Student: The antibody Fv I'm looking at covers a glutamate-rich helix, a neighbouring pair of strands and the loop between them. The target is a DUF3168 domain-containing protein from Alphaproteobacteria.

Target sequence: MQIVTQILQLAGPRAEFLRHSERPWSSATFAGARHTVALTFQGNEAIEAGEQFIEALADHEFVIPGHLVADAALRGSDHVNGAPPRLSVEIEILLLDDI

Starting Fv: VH: QVQLVQSGAEVKKPGASVKVSCKASGYNARIRGLNWVRQAPGQGLEWMGWISPVIGKTDYAQKVQGRVTMTADTSTSTAYMDLRSLRSDDTAVYYCARKNLSPSGKAVFVWGQGTTVTVSS VL: DIVMTQTPLSLSVTPGQPASISCKSSQSLLDSNGDNILYWYLQKPGQPPQLLIYEASNRASGVPDRFSGSGSGTDFTLKISRVEAEDVGIYYCMQIYESALTFGQGTKVEIK

Co-folded model of the target and the binder:
């Protein structure tokens, strides 16, 4: 919930939410979840915002109460030409429980 | 406030190649969604193609498909357009143009100054 | 590709008189947000194109208010309320609705 909201805030108003899923993750020291968030950007203005979002993702510091964001990365993208064109992106975020 | 500065004029013979550069500078000087547009003498504007290093994609106009290669070097914020097998009808001013978001969030284009390429025997 | 058709292709205007340029697209340029993805440019001799109007009706920064754009969907108009000597050049409409950019053929505006 909170991670999706912050992703959409970073992506801007031209992003369309497609889906969110999570799966549990653990190591010897930490527990948490891997979140997958998919977005689409339709039209050339939206795609420009999408490119800026991809560039910003690497440097963005997510702050989610009760959690540590250990990783946030673009997992993949798919660009389809058209009238209008479309860019779909998939983001993977590792959230650790912060005790 | 990004500026696009292109390489200088070129004179070429038919059958040669030309490589035009476009360097982004200033605030937010990234190579994103960069278009190449040309204008033959006395003619209108013709889109040649587009490159995005961020997306990892190029797309070329059908008229130049197979003869053009667009590349970018993100470390120097410089894009290149390489047009091969030049013909006399490739004589034109070649522009690079990048979308930029205005303060109101609308996409507008920033254009380079143009590079004149003359193809003559 | 979306075909952009400008009329007229040439205008000869007495200084201080109005001018009007039409641009028609082969399909609607109205996006899902209600914005018309249509742009007007002026190309002065020896210069790259300079933006006048973005998204059909919005003046770019520094563009005099004698320039105005209107229209929606497939039919667009650029108006110059009082043509001045510095307005001479070729006017283009451009769409960025689709992946490929396409331009009108241009309208040459001259002072007579």
């Amino acid at each position: 919930m909170q991670i999706v909201t912050q992703i959409l805030q970073l992506a801007g108003p031209r992003a369309e939410f497609l889906r969110h899923s999570e799966r549990p993750w653990s190591s010897a020291t930490f527990a948490g979840a891997r979140h997958t968030v998919a977005l689409t950007f339709q039209g050339n203005e939206a795609i420009e915002a999408g490119e800026q979002f991809i560039e910003a993702l690497a440097d963005h510091e997510f702050v989610i109460p009760g959690h540590l964001v250990a990783d946030a990365a673009l997992r993949g993208s798919d660009h389809v030409n058209g009238a209008p064109p479309r860019l779909s992106v998939e983001i993977e975020i590792l959230l650790l429980d912060d005790i | 406030q990004v500026q696009l500065v292109q390489s200088g004029a070129e004179v070429k013979k038919p059958g040669a190649s030309v490589k035009v550069s476009c360097k982004a500078s200033g605030y937010n000087a990234r190579i994103r969604g960069l278009n190449w547009v040309r204008q033959a003498p006395g003619q209108g504007l013709e889109w040649m193609g587009w490159i995005s290093p961020v997306i990892g994609k190029t797309d070329y106009a059908q008229k130049v498909q197979g003869r053009v290669t667009m590349t970018a070097d993100t470390s120097t914020s410089t894009a290149y357009m390489d047009l091969r097998s030049l013909r006399s009808d490739d004589t034109a001013v070649y522009y690079c143009a990048r979308k930029n978001l205005s303060p109101s969030g609308k996409a507008v284009f920033v254009w380079g100054q143009g590079t004149t390429v003359t193809v003559s025997s | 590709d979306i075909v952009m058709t400008q009329t007229p292709l040439s205008l000869s205007v007495t200084p201080g008189q109005p001018a009007s340029i039409s641009c028609k697209s082969s399909q609607s340029l109205l996006d899902s947000n209600g914005d018309n993805i249509l742009y007007w440019y002026l190309q002065k001799p020896g210069q790259p194109p300079q933006l006048l109007i973005y998204e059909a009706s919005n003046r770019a920064s520094g563009v005099p208010d004698r320039f105005s754009g209107s229209g929606s969907g497939t039919d667009f108009t650029l108006k110059i309320s009082r043509v001045e000597a510095e307005d001479v050049g070729i006017y283009y409409c451009m769409q960025i609705y689709e992946s490929a950019l396409t331009f009108g053929q241009g309208t040459k505006v001259e002072i007579k």

Tutor: Numbering runs sequentially along each chain, with no antibody scheme. Every structure and every change in binding here comes from computation, not measurement.

Student: What is the expected binding outcome of V to M at heavy-chain position 54?

Tutor: Probably much diminished binding. In the current lead, our starting Fv, this CDR-H2 valine rests against E51, I54 and E55 on the target helix. The mutant has no reliable modelled pose, so I can only infer that a long, flexible methionine fits there less well than compact valine.

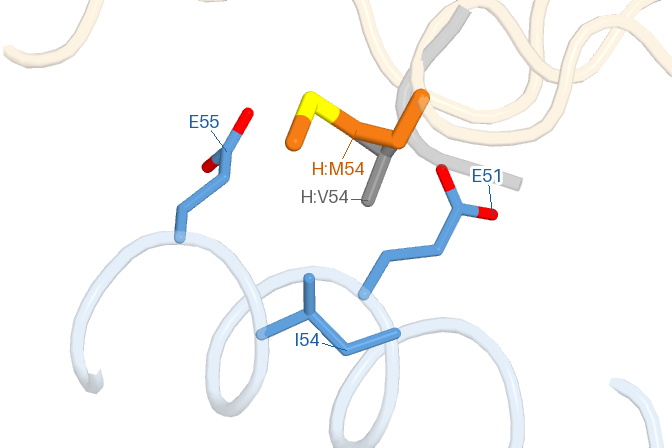
V to M at heavy-chain position 54, overlaid on the earlier pose, with the old side chain gray, the new one orange and target E51, I54 and E55 blue. In every panel, a dashed line is a polar contact in that particular model; the text counts only contacts that most of the models share.

Student: Would you expect E to L at light-chain position 98 to help this binder engage the target?

Tutor: No, it should hinder engagement severely. The CDR-L3 glutamate touches target A83, and its backbone hydrogen-bonds to target N44. With leucine, the complex is too uncertain to read. A branched, greasy side chain may sit badly beside that target loop.

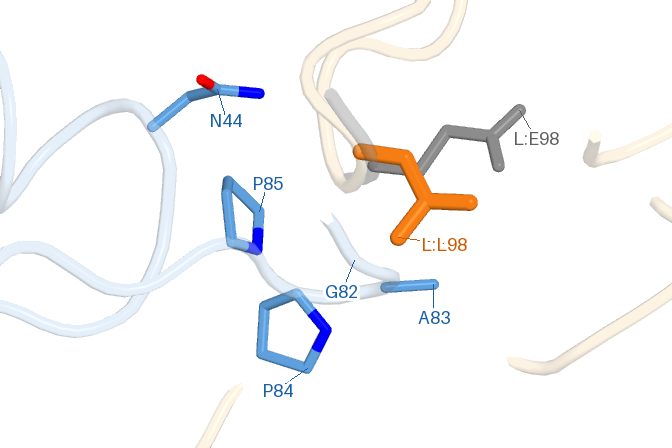
E to L at light-chain position 98, overlaid on the earlier pose near target N44 and A83.

Student: If the mutant with V to N at heavy-chain position 54 were built, would it beat the current lead?

Tutor: Probably not; it is predicted to fall far short, with no dependable pose. Asparagine is close to valine in size but polar. Taken with methionine, that suggests the spot beside target I54 prefers something both compact and nonpolar.

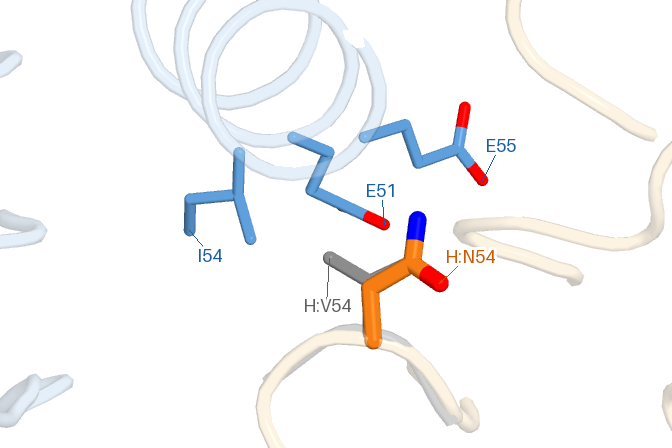
V to N at heavy-chain position 54, overlaid on the earlier pose beside target E51, I54 and E55.

Student: What outcome is expected for G to A at heavy-chain position 33?

Tutor: Much weaker predicted binding. This CDR-H1 glycine hydrogen-bonds through its backbone to target E51. An added methyl might disturb that arrangement while offering no polar contact in return, but there is no trustworthy pose to check this against.

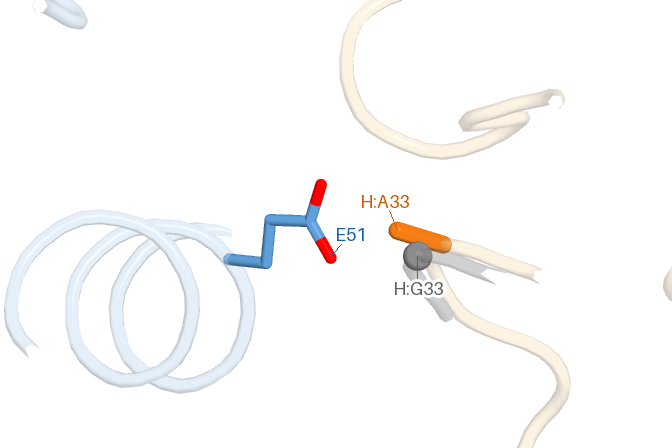
G to A at heavy-chain position 33, with target E51.

Student: Should R to E at heavy-chain position 30 help engagement?

Tutor: No, it is expected to hinder it greatly. The CDR-H1 arginine lies against target E55, and the mutant cannot be placed with confidence. The substitution would put a negative charge beside an acidic helix, so repulsion is a plausible cause.

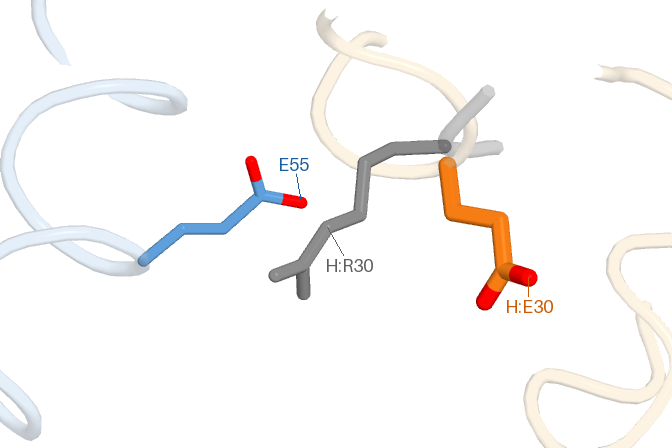
R to E at heavy-chain position 30, overlaid on the earlier pose beside target E55.

Student: Would a mutant with S to F at light-chain position 99 outdo the current lead?

Tutor: Probably not; it should fall well behind. This CDR-L3 serine nestles against target N81 and makes two hydrogen bonds to the backbone of target G82, one from its own backbone and one from its hydroxyl. Phenylalanine gives no convincing pose, perhaps because it removes the hydroxyl and crowds two closely paired loops.

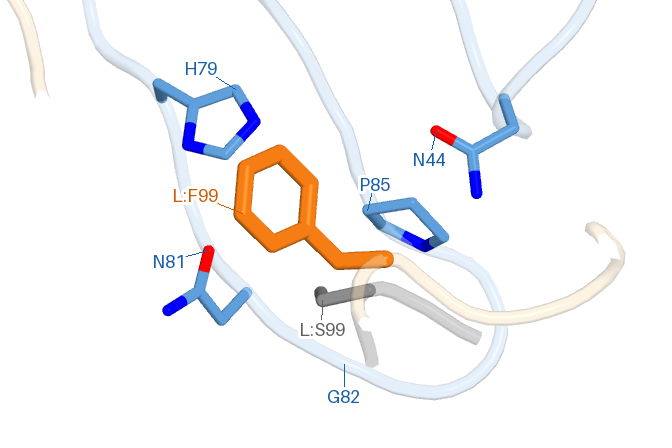
S to F at light-chain position 99, near target N44, N81 and G82.

Student: What is the expected outcome of I to D at light-chain position 96?

Tutor: Greatly improved predicted binding, so this mutant becomes the current lead. Isoleucine in this part of CDR-L3 reaches target N44 only through a backbone hydrogen bond. Aspartate keeps that bond, adds one from its side chain and packs against N44. The gain probably comes from giving the target's amide a polar partner.

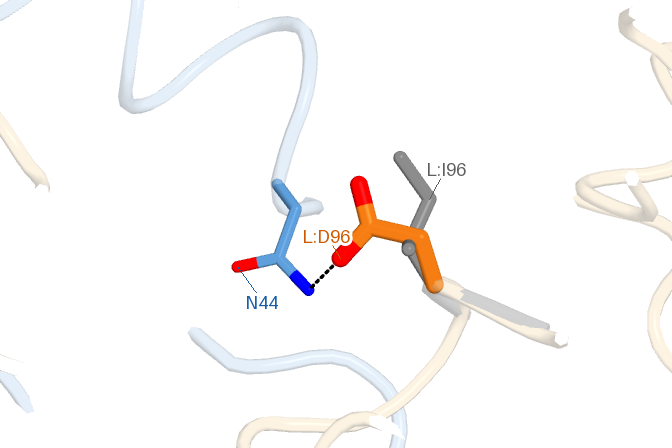
I to D at light-chain position 96, with target N44.

Student: Would you expect E to G at light-chain position 98 to help?

Tutor: Yes, it should help, and it joins light-chain D96 in the current lead. Glycine keeps the backbone bond to target N44 and gives up the contact with target A83. Elsewhere, heavy-chain D59 settles against target N81, while heavy-chain K99 loses touch with target E48. Since leucine fares so poorly here, the benefit may lie in glycine's smallness or backbone freedom more than in removing a charge.

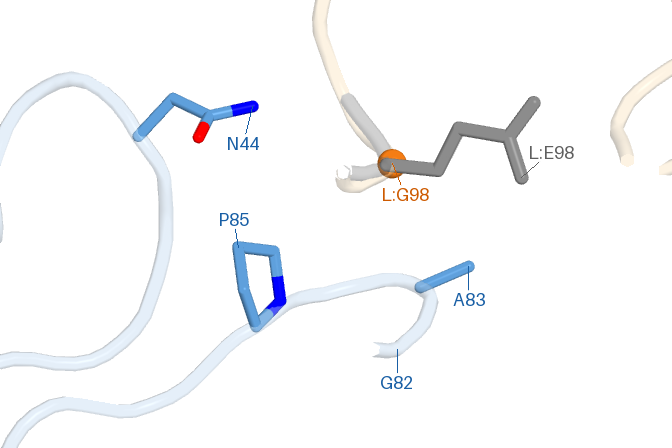
E to G at light-chain position 98, near target N44, G82 and A83.

Student: Assuming K to R at heavy-chain position 99 were built, would it beat the current lead?

Tutor: Most likely, yes; predicted binding improves, and the substitution is carried forward. The CDR-H3 lysine now lies against target N44 and E45, whereas arginine contacts N44 and E48. Target E45 also gains packing from heavy-chain L101 and a hydrogen bond from the backbone of heavy-chain A107. The broader cationic group may seat the whole loop better on the acidic helix, although it forms no modelled salt bridge.

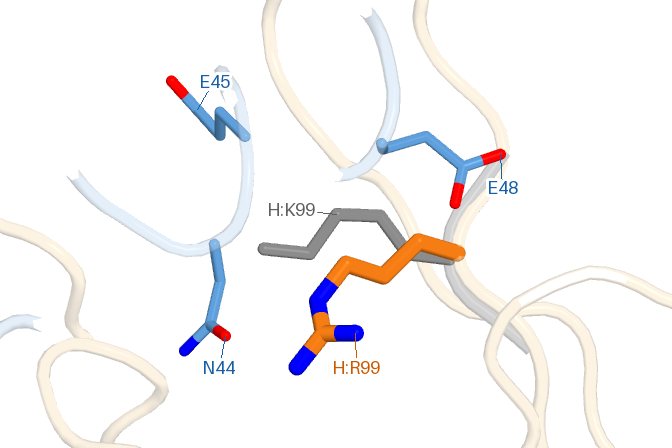
K to R at heavy-chain position 99, with target N44, E45 and E48.

Student: What is S to T at light-chain position 99 expected to do?

Tutor: Probably leave binding unchanged, so serine stays. Threonine reproduces the contact with target N81 and both hydrogen bonds to target G82. Set against phenylalanine, this suggests that a small, hydroxyl-bearing residue suits the position.

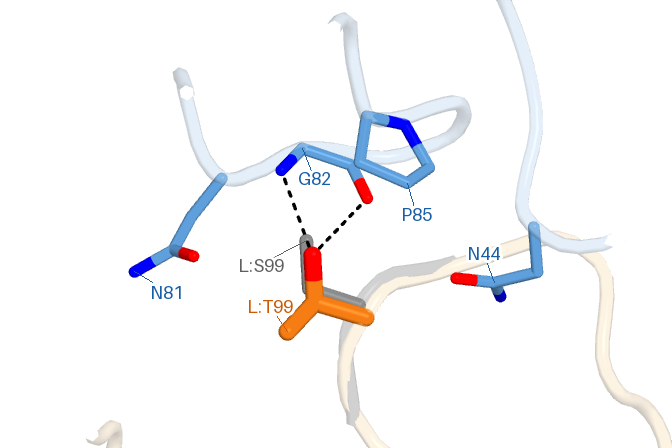
S to T at light-chain position 99, near target N81 and G82.

Student: Would N to D at light-chain position 33 help the binder engage?

Tutor: No, predicted engagement seems unaffected, and asparagine stays. It only grazes target R14 from CDR-L1, while aspartate makes a salt bridge with it. The cost of taking two charges partly out of water may cancel their attraction.

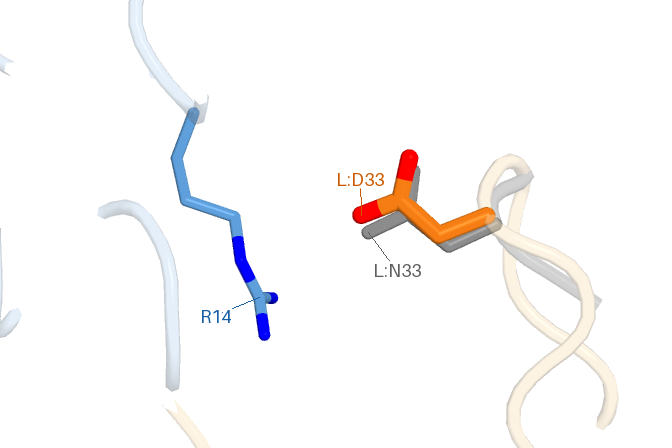
N to D at light-chain position 33, with target R14.

Student: Would S to D at heavy-chain position 104 come out ahead of the current lead?

Tutor: Probably not; they are predicted to be even, so the lead stands. The CDR-H3 serine just brushes target R14, and aspartate makes no lasting target contact. Neither seems to contribute much.

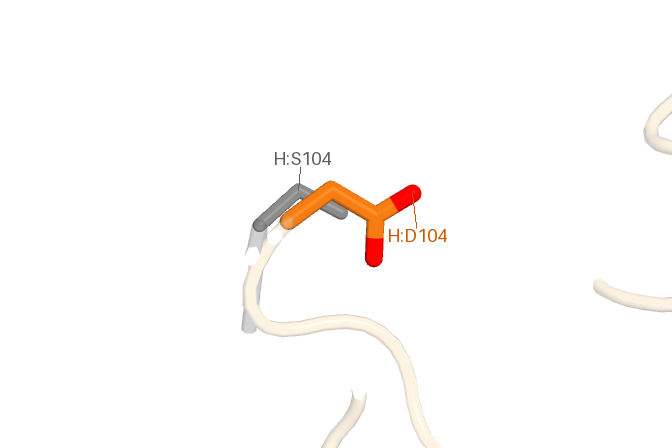
S to D at heavy-chain position 104, with no target residue close enough to draw.

Student: What binding outcome do you expect from R to L at heavy-chain position 99?

Tutor: Probably diminished binding, so arginine stays. Leucine touches target E45 in place of N44 and E48, and heavy-chain A107 loses its backbone bond to E45. That fits the idea that arginine helps position CDR-H3 on this polar, acidic patch.

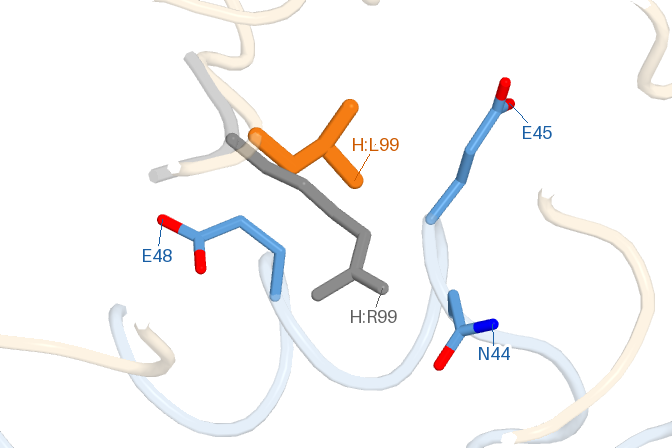
R to L at heavy-chain position 99, with target N44, E45 and E48.

Student: Would you expect Y to F at light-chain position 97 to aid engagement?

Tutor: No, it looks unaffected in the prediction, and tyrosine is kept. Either ring in CDR-L3 lies against target A83 and P84, so the hydroxyl appears dispensable.

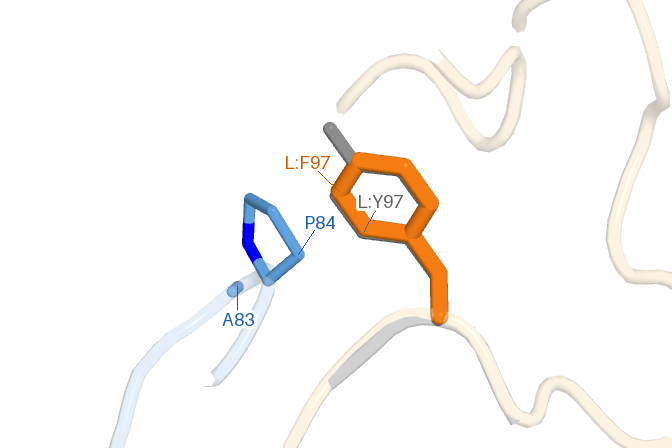
Y to F at light-chain position 97, with target A83 and P84.

Student: If I to W at heavy-chain position 55 were built, would it beat the current lead?

Tutor: Probably not; it is predicted to fall short. The CDR-H2 isoleucine sits against target E51, H79 and L87. Tryptophan keeps those contacts, hydrogen-bonds to E51 and also reaches target I54, S77 and V89. But heavy-chain R32 loses its packing with target E51, and heavy-chain V54 with target E55. The large ring seems to win contacts at its neighbours' expense.

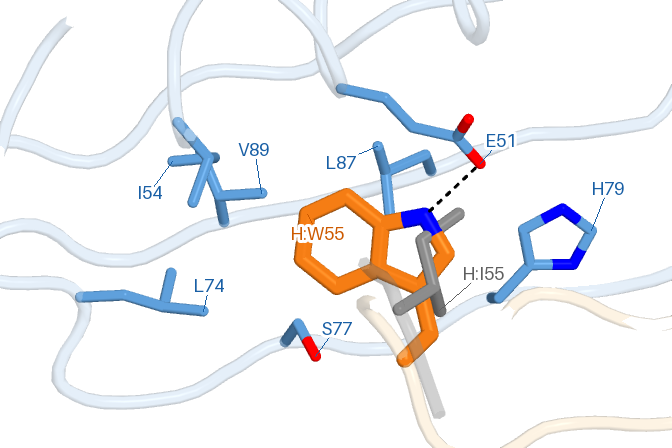
I to W at heavy-chain position 55, among target E51, I54, S77, H79, L87 and V89.

Student: What is the expected outcome of R to Q at heavy-chain position 99?

Tutor: Sharply diminished predicted binding. Arginine lies against target N44 and E48, but glutamine yields no credible pose. Both neutral replacements lose ground, which suggests that positive charge matters here. The contacts don't explain why glutamine fares worse than leucine.

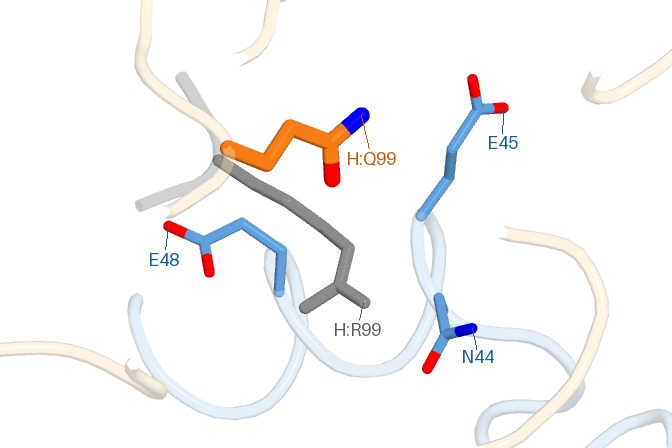
R to Q at heavy-chain position 99, overlaid on the earlier pose with target N44, E45 and E48.

Student: Should G to R at heavy-chain position 33 help engagement?

Tutor: No, predicted engagement is about the same, and glycine stays. In place of glycine's backbone bond, arginine forms a salt bridge with target E51, and it also touches and hydrogen-bonds to target H79. Light-chain I2 and S99 gain contacts with target A83 and P85, respectively. However, heavy-chain R32 loses its salt bridge to target E48, and both it and heavy-chain I55 stop packing against E51. So size alone cannot explain alanine's result: arginine may repay the disturbance with new bonds that alanine cannot make.

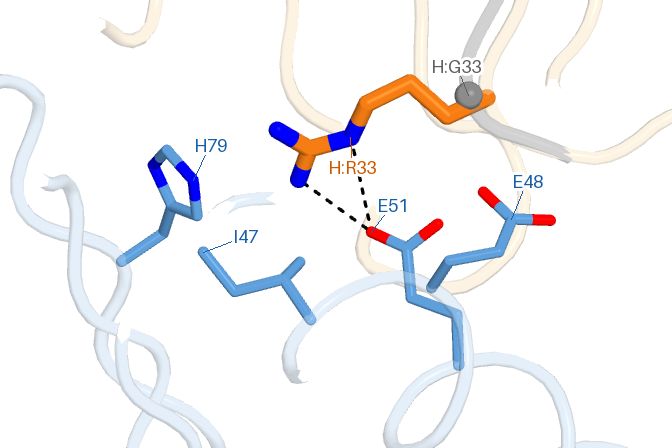
G to R at heavy-chain position 33, with target I47, E48, E51 and H79.

Student: Which design comes out best overall?

Tutor: The one with I to D at light-chain position 96, E to G at light-chain position 98 and K to R at heavy-chain position 99. It is predicted to bind far better than the starting Fv, and its interface is modelled with confidence.

Its sequence: VH: QVQLVQSGAEVKKPGASVKVSCKASGYNARIRGLNWVRQAPGQGLEWMGWISPVIGKTDYAQKVQGRVTMTADTSTSTAYMDLRSLRSDDTAVYYCARRNLSPSGKAVFVWGQGTTVTVSS VL: DIVMTQTPLSLSVTPGQPASISCKSSQSLLDSNGDNILYWYLQKPGQPPQLLIYEASNRASGVPDRFSGSGSGTDFTLKISRVEAEDVGIYYCMQDYGSALTFGQGTKVEIK

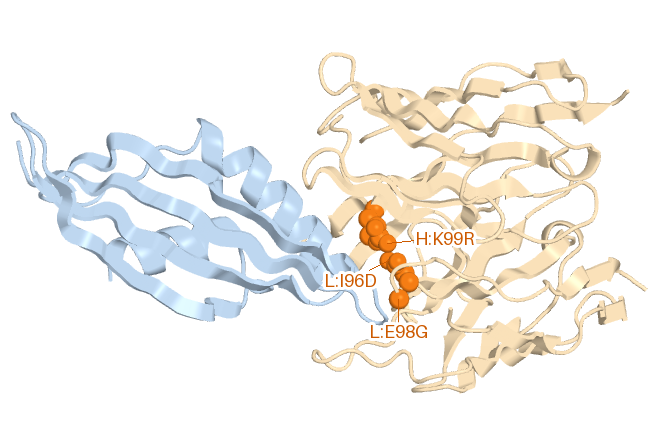
The final complex, with the target pale blue, the binder pale orange and the side chains that differ from the start as orange spheres.

Student: So what does this target want from a binder?

Tutor: Along the acidic helix, the predictions favor arginine at heavy-chain positions 30 and 99. Heavy-chain R32, which is never varied, adds salt bridges to target E48 and E55, while heavy-chain G33 and S52 hydrogen-bond to target E51. Modest, branched nonpolar side chains suit heavy-chain positions 54 and 55.

In CDR-L3, they favor aspartate at light-chain position 96 to partner target N44, an aromatic ring at 97 against target A83 and P84, glycine at 98, and serine or threonine at 99 to bond with target G82.

On the heavy chain, they argue against glutamate at 30, alanine at 33, a long or polar residue at 54, tryptophan at 55 and loss of the positive charge at 99. On the light chain, they disfavor bulky hydrophobic residues at 98 and 99. A new contact should be weighed against those it displaces, since adding one does not always improve predicted binding.